Student: The target is a metallo-beta-lactamase domain-containing protein from Methanospirillum.

Target sequence: MEIIQGIHQIEAGKTVDFGFYTNCFLIEQDGLILIDTGLPGNTEKILSYITGTIHLDPQDIHTIILTHYHQDHTGNIIELQQITGAKIAIHIADAKLLSDQIKQNFQQKEIKSEEEILNKEKFLNFTPDILLNDGEIIAGMQCIHVLGHTPGNVAFFDSKRKILFCGDTIFGIDGKVDIPQGIQERMKTMGTLDITRESMKKLRALDYNILLFGHGDPILENASNIVNKFINIF

Starting minibinder: MTTITVSFRPAPDADRTLTVKLTLDDDGRLVALDVDDENQPVTDDFFENFRDAVRAEIEDTGFDFQEVARAAIQQLAAKFGVI

The two are predicted to dock like this:
């Protein structure tokens, strides 16, 4: 679905029990840019949107930008990189976590946190080309490190278009923003609830009308005020 | 403690089932979750098939299916790095 001219949302997998589809986003800017890749098994859905719906060439994808390392966002990265030759960007904290988790597996350490529960070998079959830090600009968007969901979870702020791509920082539920109860319970168990609250405050400085989620339907107006109200009571 | 074993097909073209062991306390709260293969890709039907398998194992036990399934899905999603 085209959100505004040259910005597309693609539903690339379903997570039925959370009531969500997994979103990725296509940006027409000096070729094509893809944000996230969806759940495994959804490469053809992404390609069919590009060729069949908007009549463009997937080979024009020069950069794939990941909001975080979870497999419902990285699930088609290998196939898409093989097809497109695109460079892969991710926040350094998620890239470092994946590398450290592989080394720990060889040393037979037990994994006991959310970052440590993840099976590193099933997620580490690609090599990032670009390691992002907080405040860095990629494709005209500011990378904002909003950790908590993962160590390297990021939002991308397009100040010119007034769009925030928030990844899994917050979720779109029934036309509102929220963090589902099951995810809040995970944050409490992992001890990441307080750092999530603190890092989300970075979003208060931003002025945006459109909010695009990793999961949920977009907010097309007044998005920064809606998010700021949620952050104040979360 | 009660141990409940669920098996489900994790993908439409999977040649074998994935096995998940749920450990519940006497109040029906999930205490532990163990998976026989953490390298399995999570595809579109994964959680729906898991939920159906939990329903089949829970409905005759007296435990609350909705509470067990929600807790089990959350822990399984965390183990596989989803959402």
């Amino acid at each position: 679905m085209e959100i505004i001219q040259g910005i597309h949302q693609i539903e690339a997998g379903k997570t039925v029990d959370f009531g969500f589809y997994t979103n990725c986003f296509l940006i027409e800017q000096d070729g094509l840019i893809l944000i996230d890749t969806g759940l495994p098994g959804n490469t053809e859905k992404i390609l069919s949107y590009i060729t069949g719906t908007i009549h463009l060439d997937p080979q024009d994808i020069h950069t794939i930008i990941l909001t975080h390392y979870h497999q419902d966002h990285t699930g088609n990265i290998i196939e898409l990189q093989q097809i497109t030759g695109a460079k892969i960007a991710i926040h350094i904290a998620d890239a470092k976590l994946l590398s450290d988790q592989i080394k720990q597996n060889f040393q037979q350490k037990e994994i006991k946190s959310e970052e440590e529960i993840l099976n590193k070998e099933k997620f580490l079959n690609f090599t990032p080309d670009i390691l992002l830090n907080d405040g860095e600009i990629i494709a005209g968007m500011q990378c904002i490190h909003v950790l908590g969901h993962t160590p390297g979870n990021v939002a991308f702020f397009d100040s010119k278009r007034k769009i925030l791509f928030c990844g899994d920082t917050i979720f779109g539920i029934d036309g509102k923003v929220d963090i589902p109860q099951g995810i809040q319970e995970r944050m409490k168990t992992m001890g990441t609830l307080d750092i999530t609250r603190e890092s989300m405050k970075k979003l208060r400085a931003l002025d945006y009308n459109i909010l695009l989620f990793g999961h949920g339907d977009p907010i097309l107006e007044n998005a920064s005020n809606i998010v700021n109200k949620f952050i104040n009571i979360f | 403690m009660t141990t409940i074993t669920v098996s489900f097909r994790p993908a439409p073209d999977a040649d074998r089932t994935l096995t998940v062991k749920l450990t519940l306390d006497d109040d029906g709260r999930l205490v532990a979750l163990d998976v026989d293969d953490e390298n399995q890709p999570v595809t579109d039907d994964f959680f729906e098939n898991f939920r159906d398998a939990v329903r089949a194992e829970i409905e005759d036990t007296g435990f609350d299916f909705q509470e067990v399934a929600r807790a089990a899905i959350q822990q399984l999603a965390a183990k596989f790095g989803v959402i």

Tutor: Every structure and binding effect discussed here is computed, not measured.

Student: The first trial is E48R+G81N. Binder E48 grazes target K14 and V16, and G81 makes a backbone hydrogen bond with target Q71. Tighter or looser binding?

Tutor: Tighter, by prediction, so this becomes the current lead. N81 keeps that bond, packs against target Y69 and H70, and hydrogen-bonds to Y69. R48 only brushes target D17, so the asparagine is the likelier contributor, though the replacements come together.

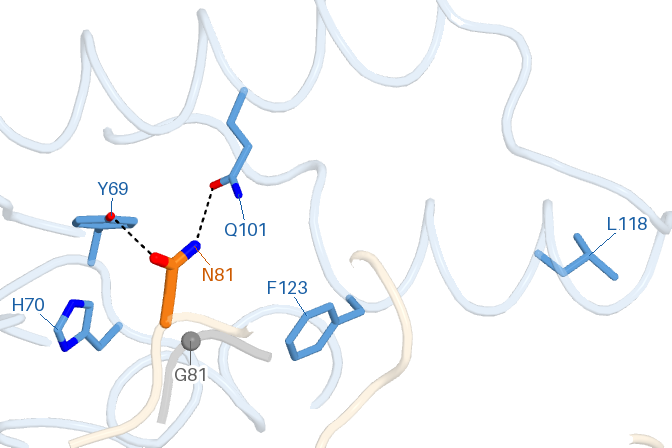
G81N near target Y69 and H70, with the old side chain gray, the new one orange and target residues blue. Each close-up shows one of several predicted models, with close polar atoms joined by dashes; some don't hold up in repeat predictions, and the text doesn't count them.

Student: Next is P41V+R48E. Binder P41 rests on target P40, and R48 brushes target D17. Does the pair do anything to binding?

Tutor: Yes, it strengthens predicted binding, and it is carried forward. V41 reaches target F123 as well as P40, plausibly extending a hydrophobic patch. The restored E48 hardly meets the target.

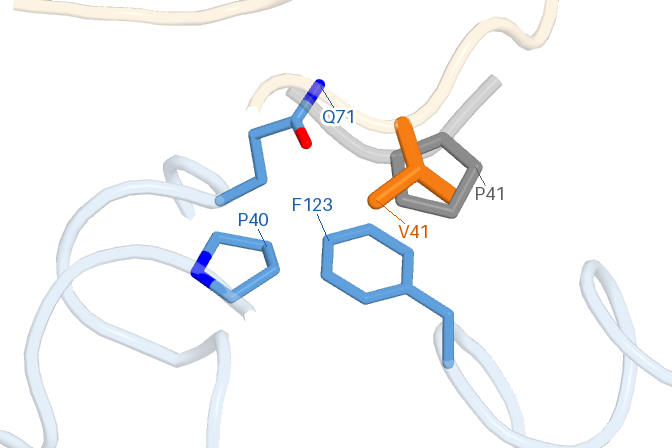
P41V with target P40, Q71 and F123.

Student: Binder A77 lies against target F18. What is the verdict on A77G: a help, a hindrance or neither?

Tutor: A predicted hindrance. G77 only skims target R186, and binder V82 loses its backbone bond to that arginine, although a few contacts appear elsewhere. Glycine removes the methyl group that meets F18 and may also destabilize the binder's second helix.

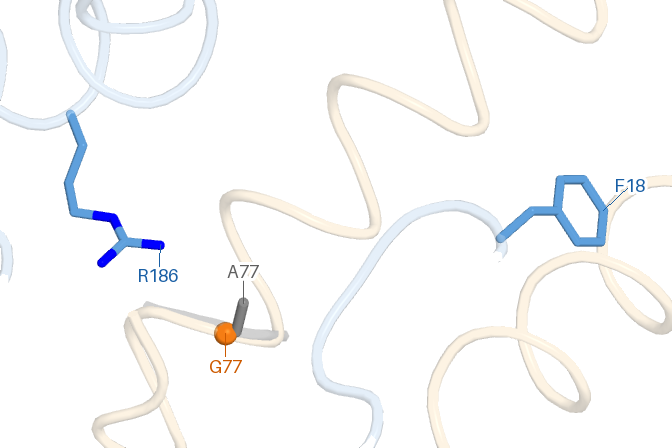
A77G with target F18 and R186.

Student: The binder's last residue, I83, packs against target T15, F18, F171 and H215, and its backbone bonds to target D72 and R186. Tighter or looser after I83M?

Tutor: Neither, really, in the prediction, so I83 stays. Methionine keeps those contacts, reaches target F20 and adds a backbone bond to target H149. The pocket seems to accept a longer side chain without rewarding it.

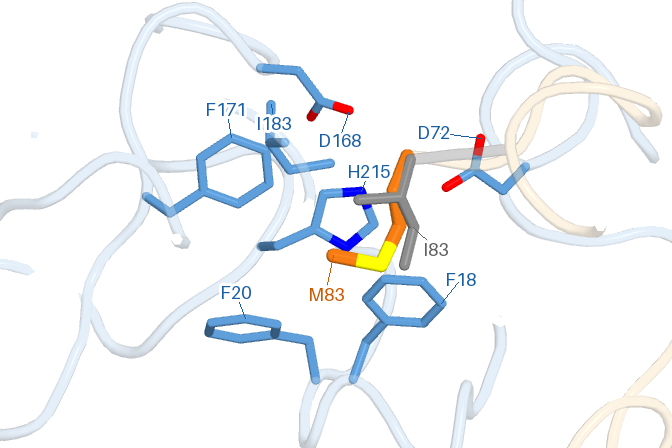
I83M among target F18, F20, F171 and H215.

Student: Binder V82 sits against target Q71 and D72, with a backbone bond to target R186. Does V82T change binding?

Tutor: Yes, it greatly weakens computed binding. T82 loses the packing on D72, and binder N81 comes away from target H70, though I83 gains a backbone bond to target H149. Threonine is shaped much like valine, so the likely cost is a hydroxyl where a methyl fits better.

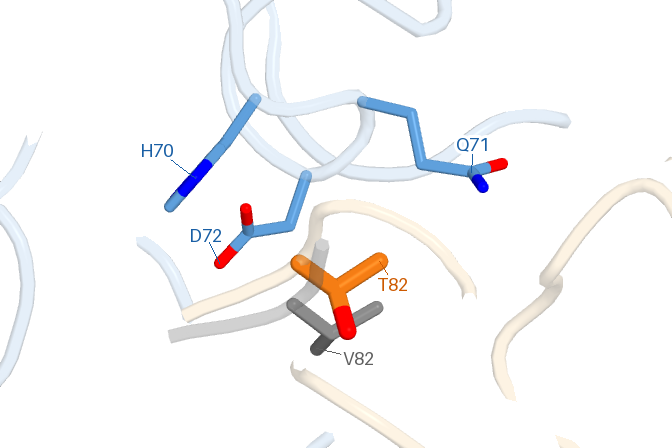
V82T with target H70, Q71 and D72.

Student: Binder F47 and Q74 both touch target F18, and Q74 also meets target G182. Is F47L+Q74D a help, a hindrance or neither?

Tutor: A large hindrance, as modelled. L47 has no lasting target contact, and D74 only grazes target F18, G182 and R186. Both shorter side chains probably leave F18 less covered, but their shares of the loss can't be separated.

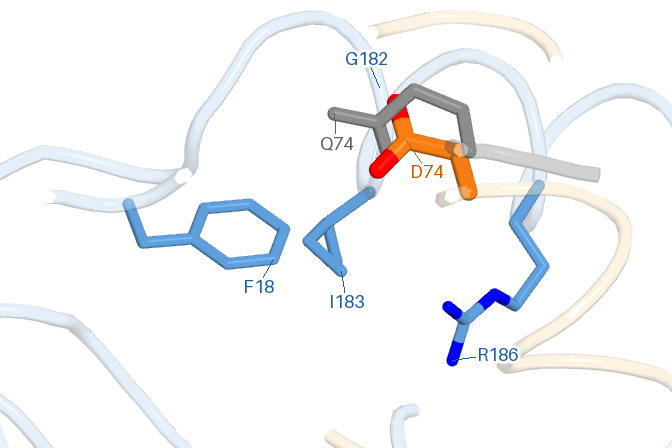
Q74D with target F18, G182 and R186.

Student: Binder T43 rests on target P40. Binder D44 packs against target G13 and K14 and hydrogen-bonds to target N42. Tighter or looser with T43L+D44M?

Tutor: Much looser, by prediction, and the binder can't be placed reliably. Methionine cannot reproduce aspartate's polar bonding, which may be the trouble, but the bulkier leucine could also be responsible.

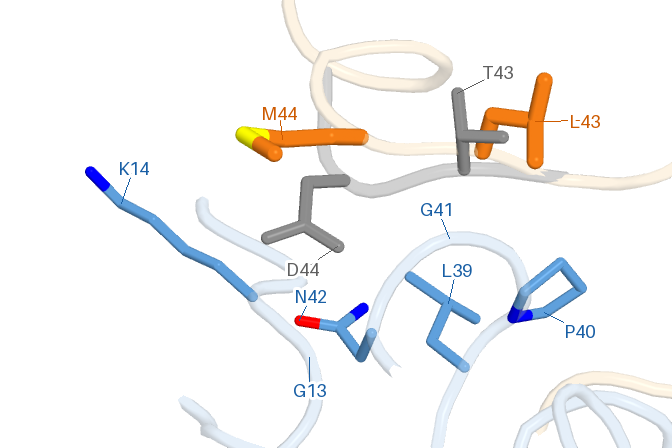
T43L+D44M laid onto the earlier pose, near target G13, K14, P40 and N42.

Student: Binder D36 has no stable target contact, while N81 engages target Y69, H70 and Q71. Does D36L+N81F affect binding?

Tutor: Yes, predicted binding falls sharply, and no trustworthy arrangement emerges. Phenylalanine lacks the amide that bonds to Y69 and may be too large for the site, though D36L can't be ruled out.

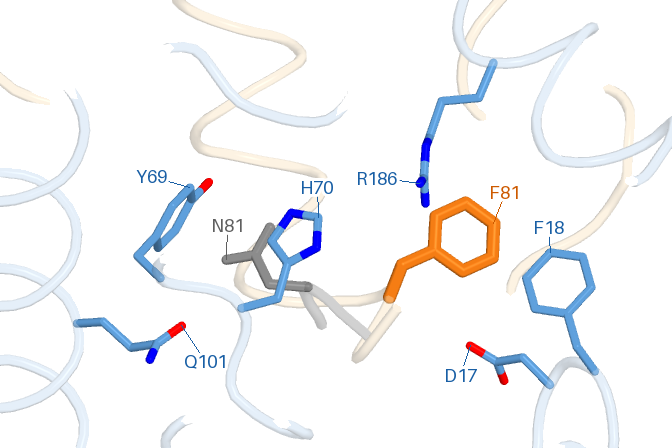
N81F with target Y69, H70 and Q101.

Student: N81G+I83A shrinks the binder residue on target Y69 and H70, and the one in the pocket by target F18 and F171. Your verdict?

Tutor: A computed hindrance. G81 keeps only its backbone bond with target Q71, and A83 makes only backbone bonds, to target D72 and H149. A new salt bridge from binder R70 to target E185 doesn't compensate. Lost packing at either position could explain it.

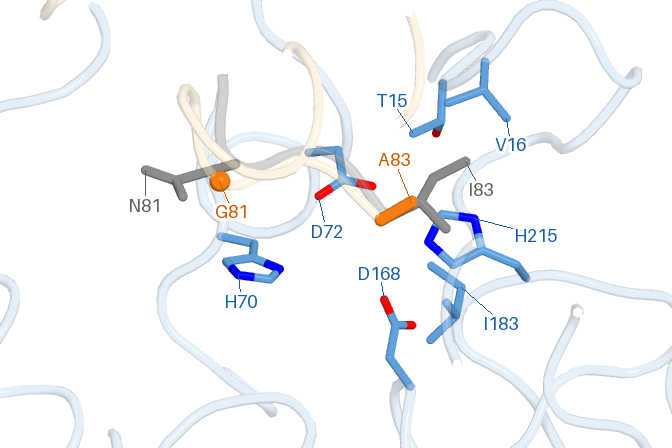
N81G+I83A with target T15, H70, D72 and H215.

Student: Binder Q40 has a backbone bond to target Q71, and binder I73 lies against target D17 and F18. Tighter or looser after Q40N+I73M?

Tutor: Looser, the prediction says. N40 scarcely reaches Q71, and M73 keeps D17 but loses F18. Each replacement gives up a contact, so either may contribute.

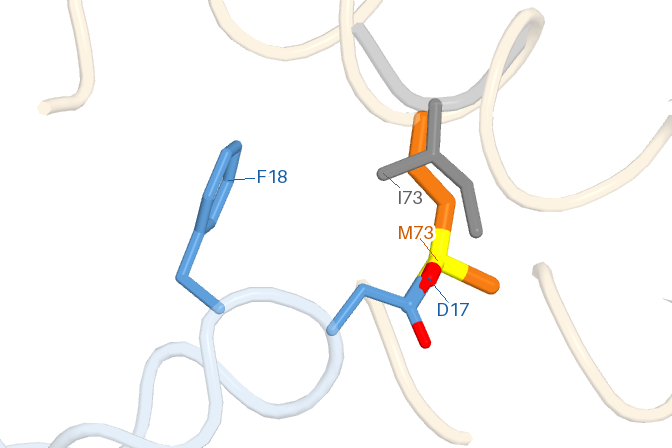
I73M with target D17 and F18.

Student: Binder V41 touches target P40 and F123, and V82 touches target Q71 and D72. Does V41K+V82L make a difference?

Tutor: Yes, it weakens predicted binding a great deal. K41 loses F123, while L82 keeps valine's contacts and binder Q74 gains a bond to the backbone of target G182. A charge on the hydrophobic patch is the more visible suspect, but leucine may also fit less well.

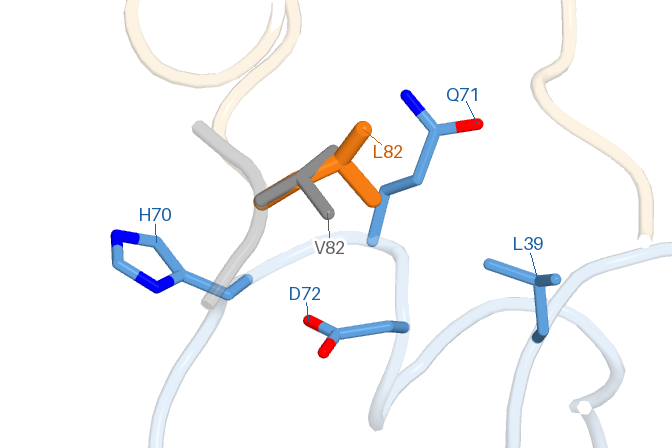
V82L with target L39, H70, Q71 and D72.

Student: Binder D37 sits close to target E116, another negative residue. Is D37R a help, a hindrance or neither?

Tutor: A predicted help, and it joins the current lead. R37 packs against E116. No salt bridge is evident, but exchanging a repelling charge for a complementary one probably accounts for the gain.

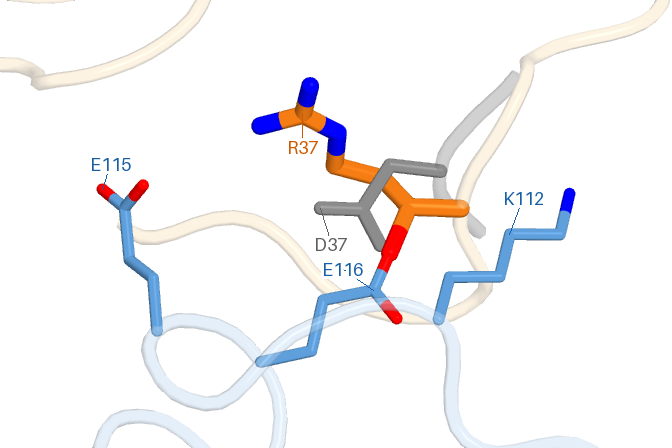
D37R with target K112, E115 and E116.

Student: Binder V42 packs against target Q71 and bonds to it through the backbone, and N81 holds target Y69, H70 and Q71. Tighter or looser with V42E+N81L?

Tutor: Far looser, as computed, with no dependable pose. Both positions meet Q71, so adding a charge at one and removing the amide at the other may disrupt a shared anchor. Neither can be blamed alone.

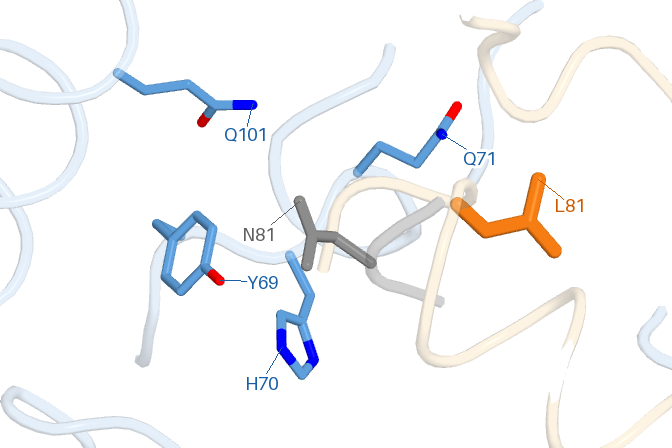
N81L laid onto the earlier pose, beside target Y69, H70 and Q71.

Student: Binder A77 touches target F18, and A78 touches target R186. Does A77G+A78E do anything?

Tutor: Yes, it weakens modelled binding. E78 forms a salt bridge with R186, but G77 leaves F18, and binder V82 loses its backbone bond to R186. Binder D44 also loses a bond to the backbone of target K14. The glycine's cost probably outweighs any benefit from the charge pair.

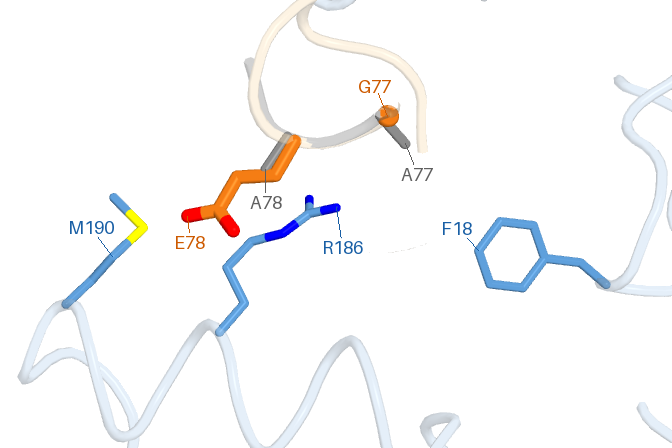
A77G+A78E with target F18, R186 and M190.

Student: Now I83A by itself, where binder I83 packs against target T15, F18, F171 and H215. Help, hindrance or neither?

Tutor: Neither, by prediction, so the current lead stands. A83 packs only against F18, but its backbone bonds to target H70, D72, H149 and R186. With methionine also neutral, the backbone at this chain end seems to matter more than side-chain size. That points to N81G in the earlier N81G+I83A loss, although the lead has since changed.

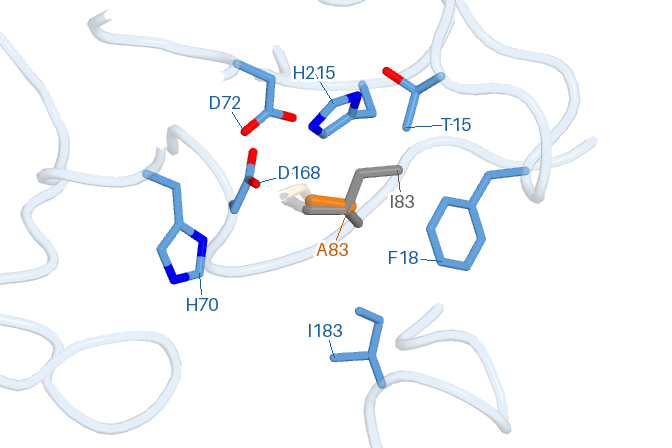
I83A with target F18, H70, D72 and H215.

Student: A77G comes up alone again, now alongside R37, with binder A77 still against target F18. Tighter or looser?

Tutor: Much looser, in this prediction. G77 again merely skims target R186, and binder D44 loses its bond to the backbone of target K14. Every trial with this glycine fares worse, which supports a role for alanine's packing or helix preference. The milder loss with A78E suggests that its salt bridge offsets some damage.

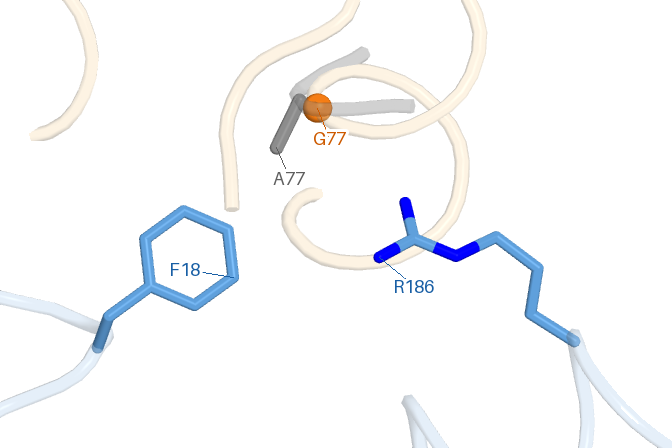
A77G with target F18 and R186.

Student: Binder R37 lies against target E116. Does R37Y alter binding?

Tutor: Yes, it strongly weakens predicted binding, and the binder shifts. Y37 only grazes target K120. Binder T43 leaves target P40, D44 loses its bond to target N42, and V82 its bond to target R186. New contacts, including a salt bridge from binder E48 to target K14, don't make up for that. Since arginine outperforms both aspartate and tyrosine, positive charge probably matters here.

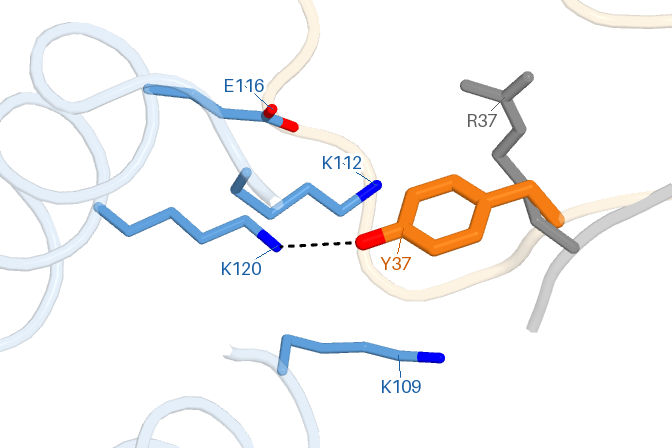
R37Y near target K112, E116 and K120, with the old binder laid onto the new pose.

Student: Binder D44 packs against target G13 and K14, hydrogen-bonds to K14's backbone and to target N42, and forms a salt bridge with target K45. Binder N81 engages target Y69, H70 and Q71. Your verdict on D44E+N81E?

Tutor: A large predicted hindrance, leaving the binder's position uncertain. E44 keeps the charge but may be too long for that network, while E81 puts a longer, charged side chain in place of a neutral amide. Either could be the cause.

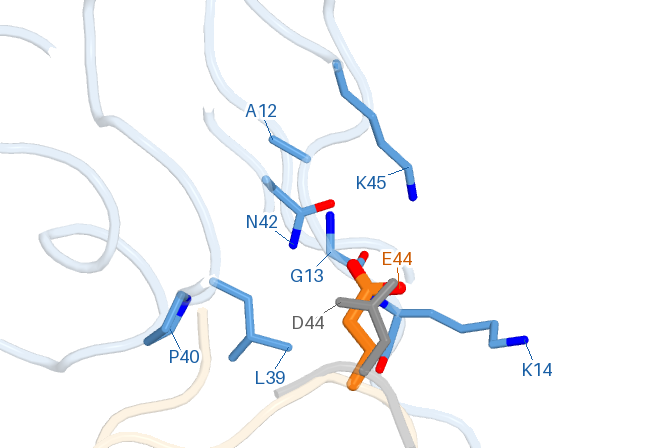
D44E laid onto the earlier pose, near target G13, K14, N42 and K45.

Student: Which design is best overall?

Tutor: The current lead, which carries D37R+P41V+G81N. It is predicted to bind far better than the starting design, with a confidently modelled interface.

Final sequence: MTTITVSFRPAPDADRTLTVKLTLDDDGRLVALDVDRENQVVTDDFFENFRDAVRAEIEDTGFDFQEVARAAIQQLAAKFNVI

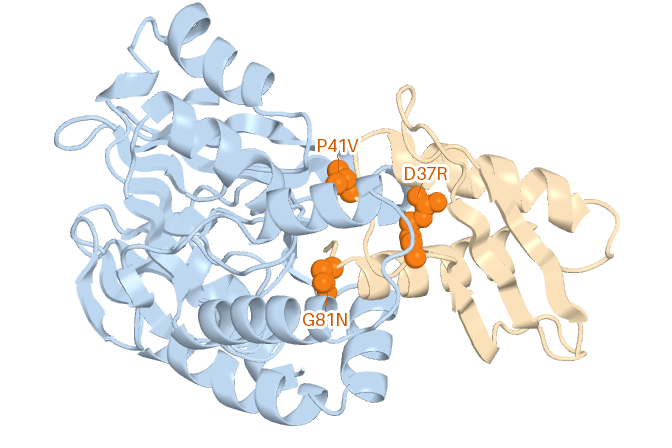
The final complex, with the target pale blue, the binder pale orange and side chains that differ from the start as orange spheres.

Student: So what does this target want from a binder?

Tutor: The predictions favor a binder tail that lies along target Y69 to D72, with asparagine at 81 to hydrogen-bond to Y69 and valine at 82 against Q71 and D72. Binder position 83 bonds to target D72 and R186 through its backbone, and tolerates isoleucine, methionine or alanine.

They also favor alanine at binder 77 against target F18, and arginine at binder 37 beside target E116. Evidence from paired replacements is less certain, but supports these binder residues: V41 on target P40 and F123, V42 on target Q71, D44 by target K14, N42 and K45, and I73 and Q74 around target F18.

The clearest things to avoid in the binder are glycine at 77, threonine at 82, and aspartate or tyrosine at 37. Every pair that replaces N81 or D44 also lowers predicted binding. An added salt bridge or extra packing is not enough by itself, particularly when it comes at the expense of existing contacts.